# Pairing a minibinder with an exposed strand of PvdG

An exposed β-strand offers backbone hydrogen bonds, but water can make those too. A binder must line up with the strand while also fitting the greasy side chains, charges and loops around it. That is the problem posed here by the bacterial protein PvdG to a 64-residue minibinder. All structures and outcomes below are model predictions, and experiments might show otherwise.

Target sequence: MSPAVSLQLFCLPYSGASARLFRRWQPSLPGWIRLLPLELPGRGLRFGEALHTDAASLVAQLAGELQGTLDSASPYAFFGHSLGGLLAFELAHAMRRRGLEGPLALFLSGVSPPAENDVSGYRRAKADAELVAALRDYRGTPEAVLNDPSLMQMLLPVVRADFLVTGSYRYQAHGPLDAALHLFGGREDSLRSAELLGWLHEAGGDFTLDLLDGQHFFIREQQGQLLRLLRRYAGQHLLRWHKDKVRGSMRAAS

Starting binder: MSDENRKPVKLIIKRPPGIPPVELEIYGPPTDGSADDDEFRRERRELVRELVRALGPIFEALES

Computed backbone of the complex, before any changes:
Amino acid sequence: MSPAVSLQLFCLPYSGASARLFRRWQPSLPGWIRLLPLELPGRGLRFGEALHTDAASLVAQLAGELQGTLDSASPYAFFGHSLGGLLAFELAHAMRRRGLEGPLALFLSGVSPPAENDVSGYRRAKADAELVAALRDYRGTPEAVLNDPSLMQMLLPVVRADFLVTGSYRYQAHGPLDAALHLFGGREDSLRSAELLGWLHEAGGDFTLDLLDGQHFFIREQQGQLLRLLRRYAGQHLLRWHKDKVRGSMRAAS
Amino acid sequence: MSDENRKPVKLIIKRPPGIPPVELEIYGPPTDGSADDDEFRRERRELVRELVRALGPIFEALES
């Protein structure tokens, strides 16, 4: 793989999470992938900014910021898990509506197809006890955190806002994406494997589905396998992108 | 003529070791934008239905 061009990999976190969680990926990624975690307003390094509770406003802000951050000379891709996957999908369309180059690929982990995503259970603000119960059912938050009132006081406002973002989501058909869609699912996730096939409705390019061991947060337990697959797919796309650029130059010179 | 403007794309469904992956070539949407949204959506809905029928038993075995 040529070191002269890097793939920009923008990573979106799941509900309640800071994008800092992706820093753990850096040692496992090759030098030709620029890891670019997208921190959402109201958490992590963006603590103090207003939390969004509306998916459309969040996507609009992120798209505007991405337009200013994106290196237009290099290709890019999105990774997202659960809510982060839904946001990545909407971001890809938002970039196209702005007239910008689309991503080469979306790496979509543990996320329902947008047209089939029933968000009705997320539409009202939940009380603290309901949020704690939901987090326990998710099994993505350690019990030590769930049992620490001070940590939960800091976490719950972010989780509440992110649940409301999910609940505000309204699918609108925008036509298929040209980007490749690389789906990852957990075999023991409540999101069934057959449901993930519904993402083919959105796929105008290549489509893959990889089923990994684990429940909804298989991305932590199977990080090694996930990143090996992601690296392989990203490399194929970067190579194809480079070949197309060379062929375009040769055709123009003729 | 319009059918020749549809790019073939790869569909790959990988399963646990010991079960061969499903690998198909299917067609993407027309590159010129003709007759695109409703017909493409209908084609993909049928494809998904066919895949669920063919792969459902395998998915059930893997999830048990």

The binder lays a strand along target Phe207 and Leu209, and a helix across target Leu197, Leu200 and His201. Every residue numbered above 64 belongs to the target, and all others named here belong to the binder.

## The strand and the loops near it

Binder Lys10 hydrogen-bonds through its backbone to target Asp206 and Phe207. Is K10R likely to make the binder stickier?

No, it is predicted to be far less sticky, and the variant has no reliable placement on the target. Arginine keeps the charge and could make the same backbone bonds, so the contacts do not explain the loss.

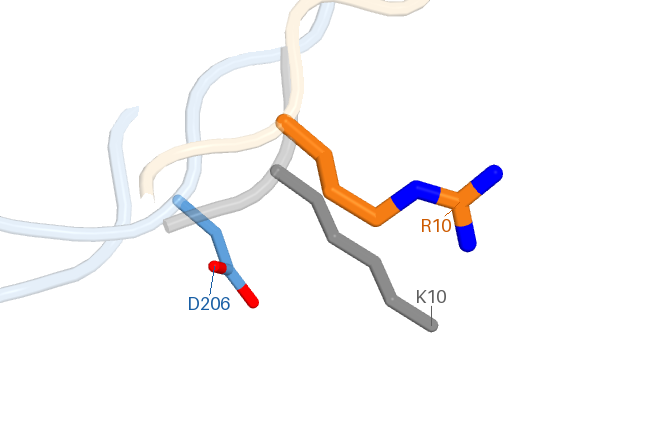
K10R beside target Asp206, with the old side chain gray, the new one orange and the target's residues blue. Throughout, dashed lines are the polar contacts of just the one model drawn; the text counts only contacts that most of the models share.

Binder Pro29 sits in a loop against target Pro176 and Gly204. Does the P29W variant lose affinity?

Yes, predicted affinity falls sharply, and the binding geometry becomes uncertain. A bulky indole may not fit where the compact ring sits, or the loop may need proline's stiffness.

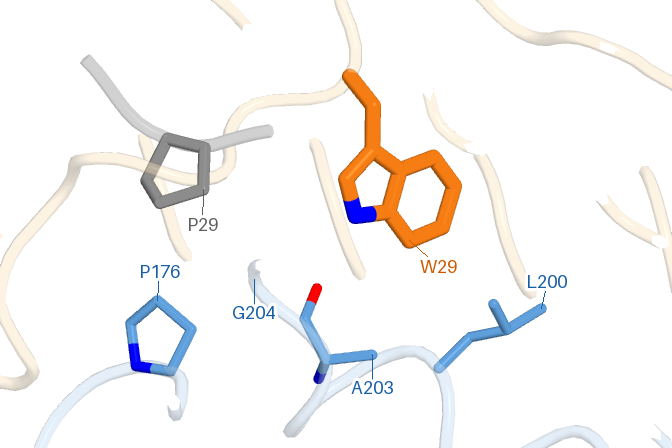
P29W, laid onto the earlier design's pose, near target Pro176, Leu200 and Gly204.

On the binder strand, Leu11 rests on target Leu200. Would you expect L11G to give a better or a worse binder?

A worse one is predicted, with no settled position on the target. Glycine removes a hydrophobic contact and probably loosens the strand. The starting design remains the best so far.

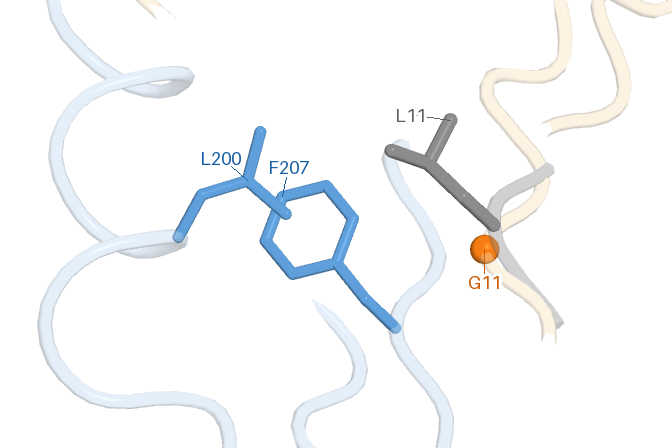
L11G near target Leu200 and Phe207.

Binder Asp37, in a loop, only grazes target Gly175 and Pro176. Is D37Y likely to make the binder stickier?

Yes, it is predicted to be stickier. Tyr37 lies against both residues, although binder Pro16 loses its packing with target Arg187. An aromatic face probably suits this glycine and proline surface better than a water-loving carboxylate does. D37Y is carried forward.

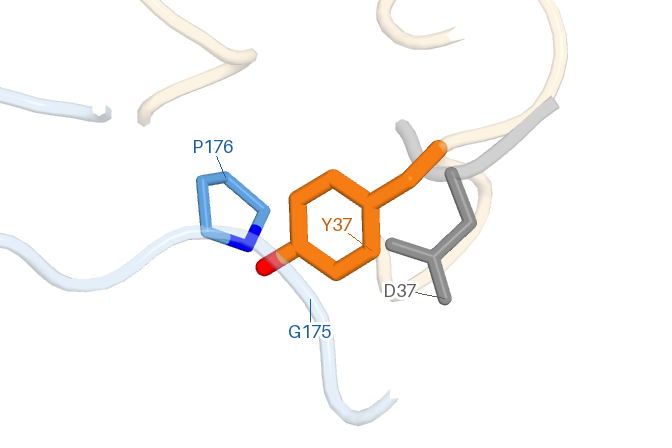
D37Y beside target Gly175 and Pro176.

## The ends of the strand

Binder Lys14 pairs with the backbone of target Leu209, touches Asp210, hydrogen-bonds to Tyr233 and lies near the like charge of Arg232. Does K14R cost affinity?

No, predicted affinity is about the same. Arg14 adds a salt bridge to Asp210 and a backbone bond with Leu211, but remains close to Arg232, where repulsion may limit any benefit. The mutation is not kept.

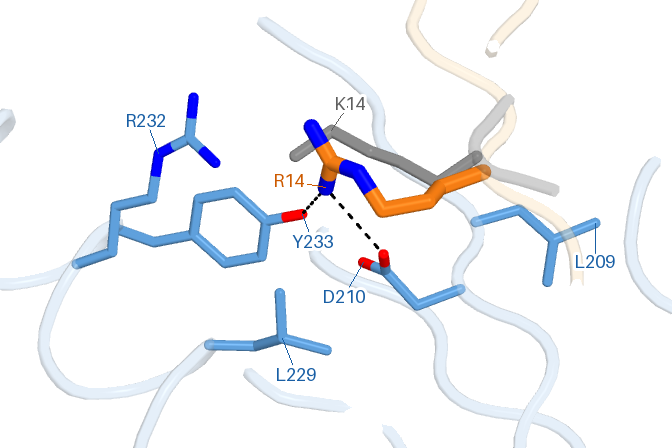
K14R among target Leu209, Asp210, Arg232 and Tyr233.

The next trial changes Lys14 together with Val9, which touches target Gly205 at the strand's other end. Does V9N+K14H make a better or a worse binder?

A better one, by prediction. Asn9 hydrogen-bonds to the Gly204 backbone and contacts Gly205 and Asp206. His14 keeps the Leu209 pairing and hydrogen-bonds to Asp210 and Tyr233. Being mostly neutral, it may also ease repulsion from Arg232. Either mutation could account for the gain, and both enter the best design so far.

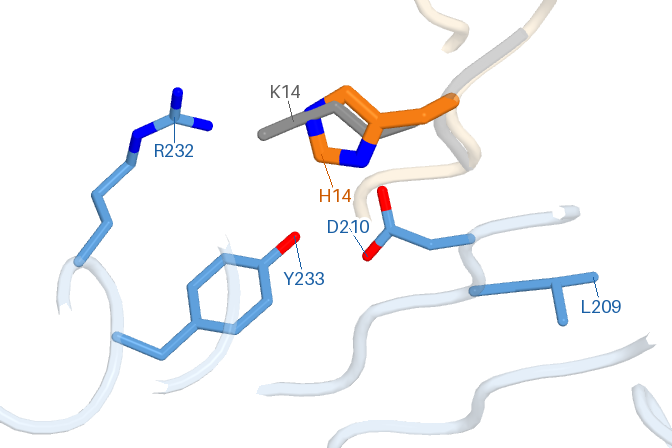
K14H among target Leu209, Asp210, Arg232 and Tyr233.

While His14 makes those polar contacts, Arg41 on the binder helix hydrogen-bonds to target Tyr171 and forms a salt bridge with Glu202. Does H14F+R41W lose affinity?

Yes, the predicted loss is large, and no dependable complex emerges. The two aromatic replacements probably cannot satisfy the same polar partners, though their separate effects are unknown.

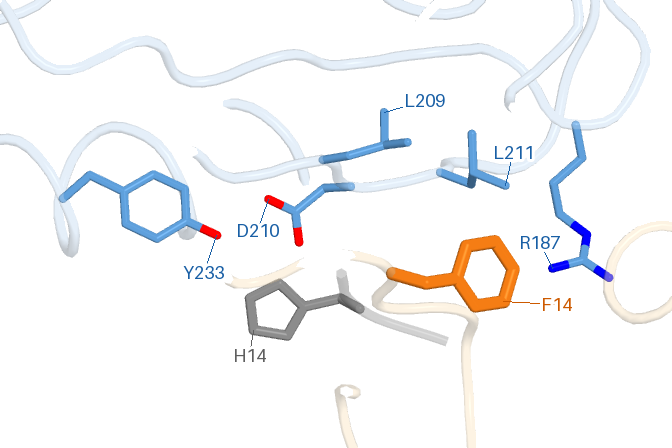
H14F near target Leu209, Asp210 and Tyr233.

Binder Asn9 bonds to target Gly204, and Pro29 rests on target Pro176. Is N9F+P29Q likely to make the binder stickier?

No, it is expected to be much less sticky, and its placement is unresolved. Phenylalanine cannot supply the side-chain hydrogen bond and glutamine lacks proline's rigidity, so either could be responsible.

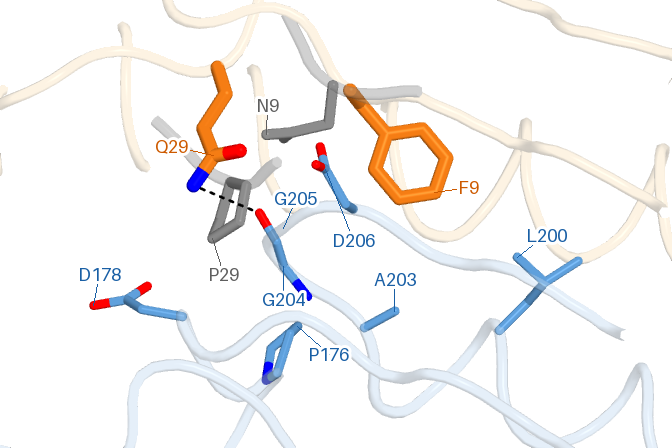
N9F+P29Q near target Pro176, Gly204, Gly205 and Asp206.

## The helix face and neighboring contacts

Phe40, on the binder helix, also leans on target Pro176. If it changes along with Asn9, the partner of Gly204, is N9S+F40G a better or a worse binder?

It is predicted to be far worse, without a trustworthy bound structure. Serine may be too short to reach Gly204, while glycine removes the aromatic ring and may destabilize the helix.

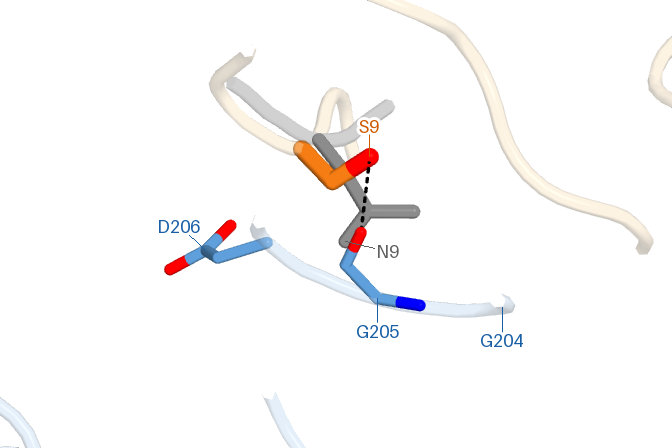
N9S beside target Gly204, Gly205 and Asp206.

R41M changes only the arginine that bonds to target Tyr171 and Glu202. Does this variant lose affinity?

Yes, modelled affinity drops. Met41 settles against target His201 but makes neither polar bond, and binder Leu47 and Val52 lose their packing with target Leu200 and Ala194, respectively. New contacts elsewhere apparently do not compensate, so Arg41 stays.

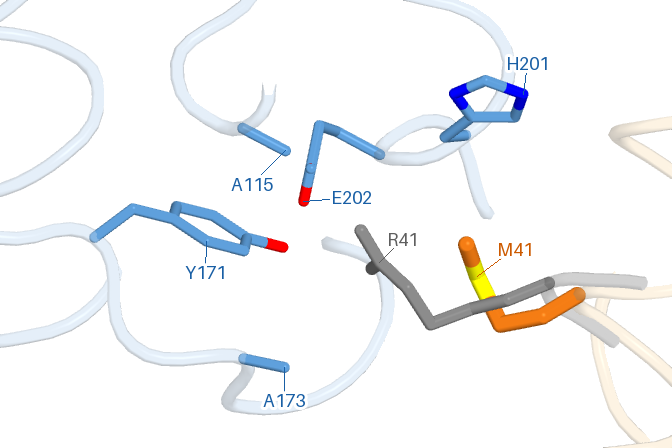
R41M near target Tyr171, His201 and Glu202.

N9T+P29V puts β-branched residues where Asn9 bonds to target Gly204 and Pro29 meets Pro176. Is it likely to be stickier?

No, computed binding is far weaker. Val29 touches Pro176 and Gly204, and Thr9 bonds to the Gly205 backbone instead. Binder Lys10 loses its bond to Asp206, and Ile13 its contact with Leu197, which suggests that the strand sits less well.

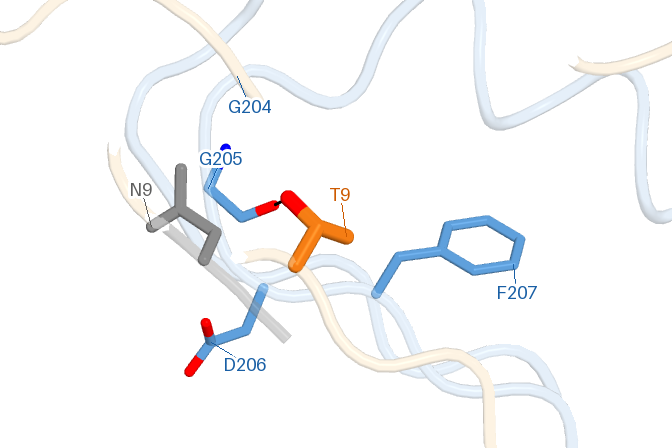
N9T beside target Gly204, Gly205, Asp206 and Phe207.

Binder Arg44 hydrogen-bonds to the backbone of target Leu200 and Ala203 while lying against Leu200 and His201. Nearby Leu47 also touches Leu200. Does R44A+L47F lose affinity?

Yes, much of the predicted affinity goes, along with any clear binding arrangement. Alanine cannot replace arginine's hydrogen bonds, and phenylalanine may crowd Leu200, but this trial cannot separate the two.

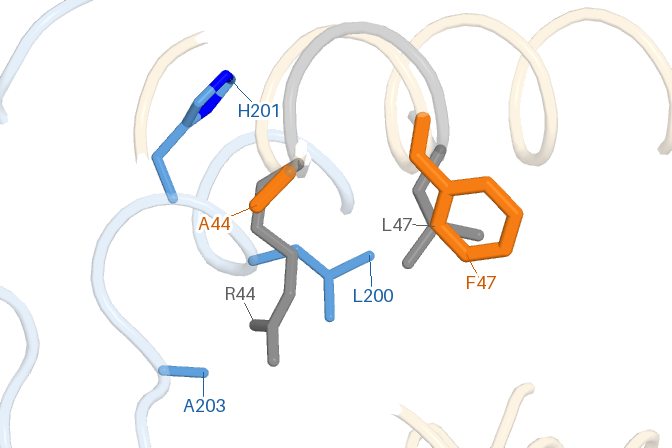
R44A+L47F, laid onto the earlier design's pose, near target Leu200, His201 and Ala203.

Binder Tyr37 covers target Gly175 and Pro176, while Asn9 holds Gly204. Would you judge N9Q+Y37A a better or a worse binder?

The prediction is a far worse one. Gln9 touches Gly204 and Gly205 without the hydrogen bond, and Ala37 makes no lasting contact. Losing the ring probably contributes, given the earlier gain from D37Y alone.

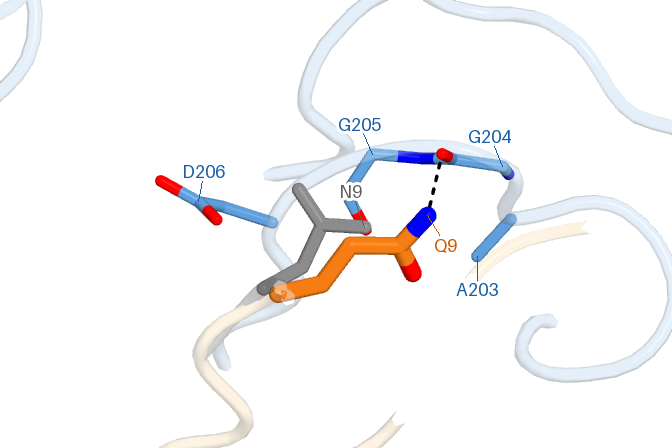
N9Q beside target Gly204, Gly205 and Asp206.

Ile13, on the binder strand, nestles against target Leu197 and Leu209. With Asn9 again changed beside Gly204, is N9Q+I13M likely to be stickier?

No, it is predicted to be far less sticky. Gln9 does bond to Gly204 this time, but Met13 only brushes the two leucines. Branched isoleucine may fill that space better, although glutamine's extra length could also carry a cost.

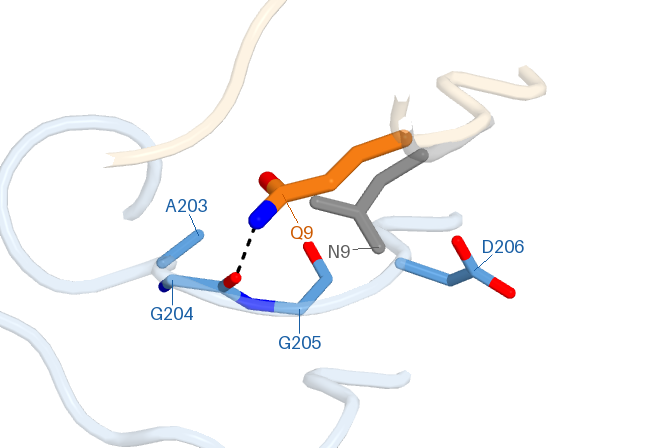
N9Q near target Ala203, Gly204 and Gly205.

On the binder helix, Phe40 contacts target Pro176, and the backbone of Arg45 bonds to target His201. Does F40T+R45Y lose affinity?

Yes, computed affinity falls steeply, and the binder cannot be placed with confidence. This trial and the earlier one that removes Phe40 both fare badly, hinting that its ring matters, but neither changes it alone.

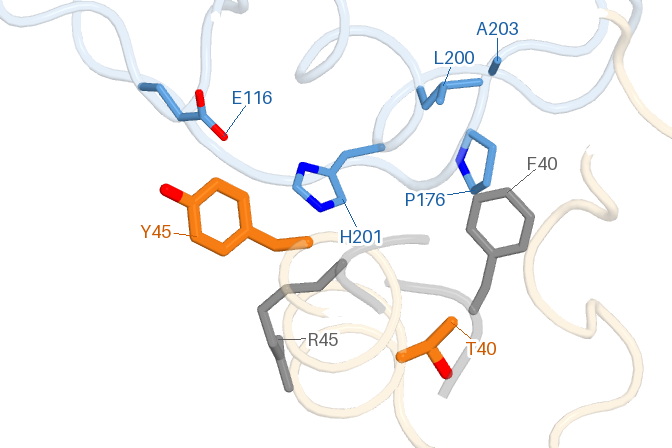
F40T+R45Y near target Glu116, Pro176 and His201.

R44N alters only the arginine that reaches the backbone of target Leu200 and Ala203. Is the result a better or a worse binder?

A far worse binder is predicted, with no convincing docked structure. Asparagine can donate hydrogen bonds, but probably lacks the reach and positive charge that suit the carbonyls at the end of this target helix.

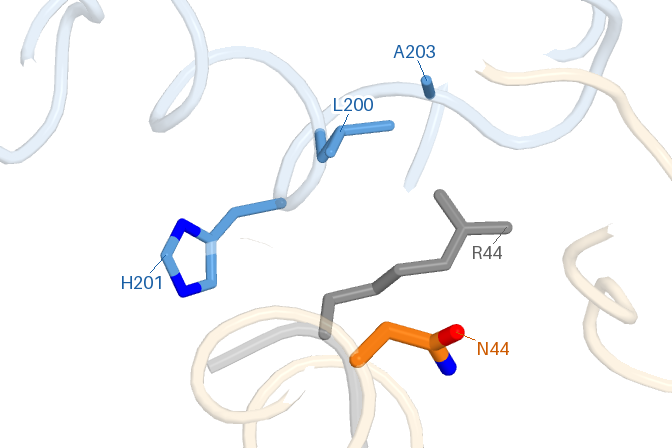
R44N, laid onto the earlier design's pose, near target Leu200, His201 and Ala203.

## Where the strand meets the next loop

Binder Arg15 has no steady contact with the target, and Pro16 only skims target Arg187. Is R15M+P16A likely to make the binder stickier?

Yes, it is predicted to be far stickier. The Met15 backbone hydrogen-bonds to Arg187, which Ala16 still hardly touches. His14 gains a backbone bond with target Leu211, and Leu11 meets Phe207, though some contacts go, including His14's bond to Tyr233. Removing proline may let the strand pairing extend, and removing a positive charge may ease the approach to Arg187. Neither mutation is tested alone, and both are carried forward.

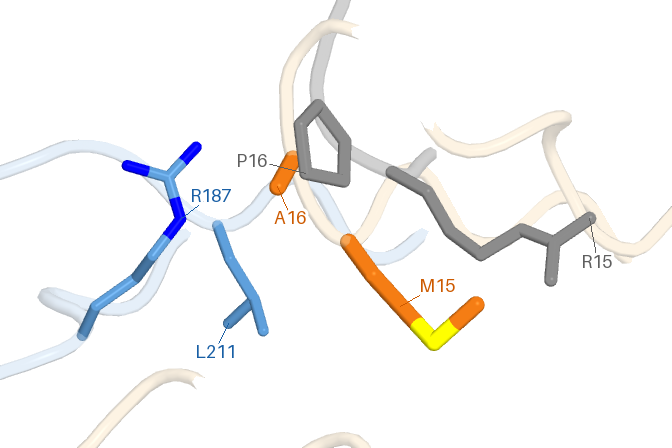
R15M+P16A beside target Arg187 and Leu211.

His14 now pairs with target Leu209 and Leu211 and bonds to Asp210, while Val52 on the binder helix scarcely reaches Ala194 and Leu197. Does H14N+V52R lose affinity?

No, predicted affinity is roughly preserved. Asn14 keeps histidine's contacts. Arg52 forms a salt bridge with target Glu116, bonds to the backbone of Ala194 and Glu195, and touches Leu197. The cost of stripping water from arginine may cancel these additions, and the pair is not kept.

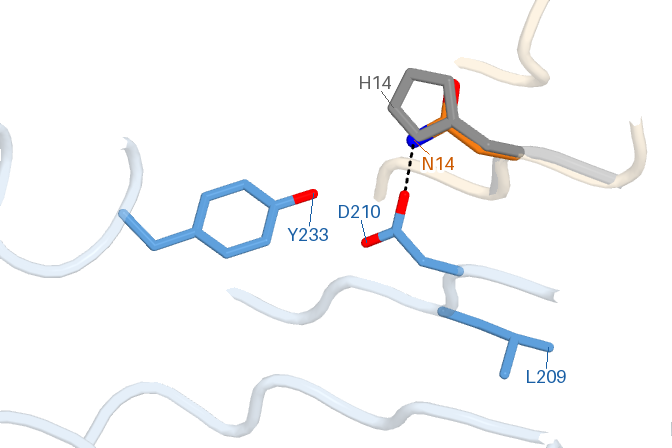
H14N near target Leu209, Asp210 and Tyr233.

## The whole interface

The best design overall carries V9N+K14H+R15M+P16A+D37Y. It has a confidently modelled interface and is predicted to bind far better than the start.

Final binder: MSDENRKPNKLIIHMAPGIPPVELEIYGPPTDGSADYDEFRRERRELVRELVRALGPIFEALES

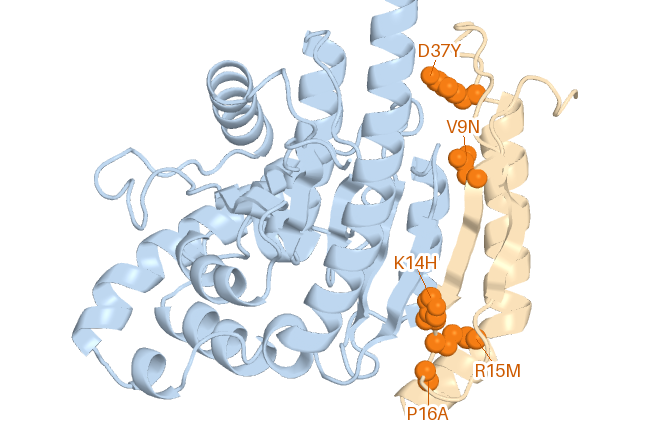
The final complex, with the target pale blue, the binder pale orange and side chains that differ from the start as orange spheres.

The predictions favor a binder strand paired with target Phe207, Leu209 and Leu211, carrying hydrophobic Leu11 and Ile13. Its ends suit neutral hydrogen-bonding side chains: asparagine at position 9, and histidine or perhaps asparagine at 14, followed by Met15 and Ala16. Around target Pro176 they favor the rings of Pro29, Tyr37 and Phe40. On the helix they favor long, positive side chains, with Arg44 reaching the target backbone and Arg41 preferred to methionine. Binder Val48 and Phe59 cover target Leu197, and Glu63 pairs with Arg192, though no trial tests these three.

The predictions argue against trimming Leu11 or Arg44, putting bulk at position 29, or exchanging polar partners for greasy side chains. They also favor keeping Lys10, where even arginine is poorly tolerated. An added salt bridge is not something to count on, since both trials that gain one leave predicted affinity about the same.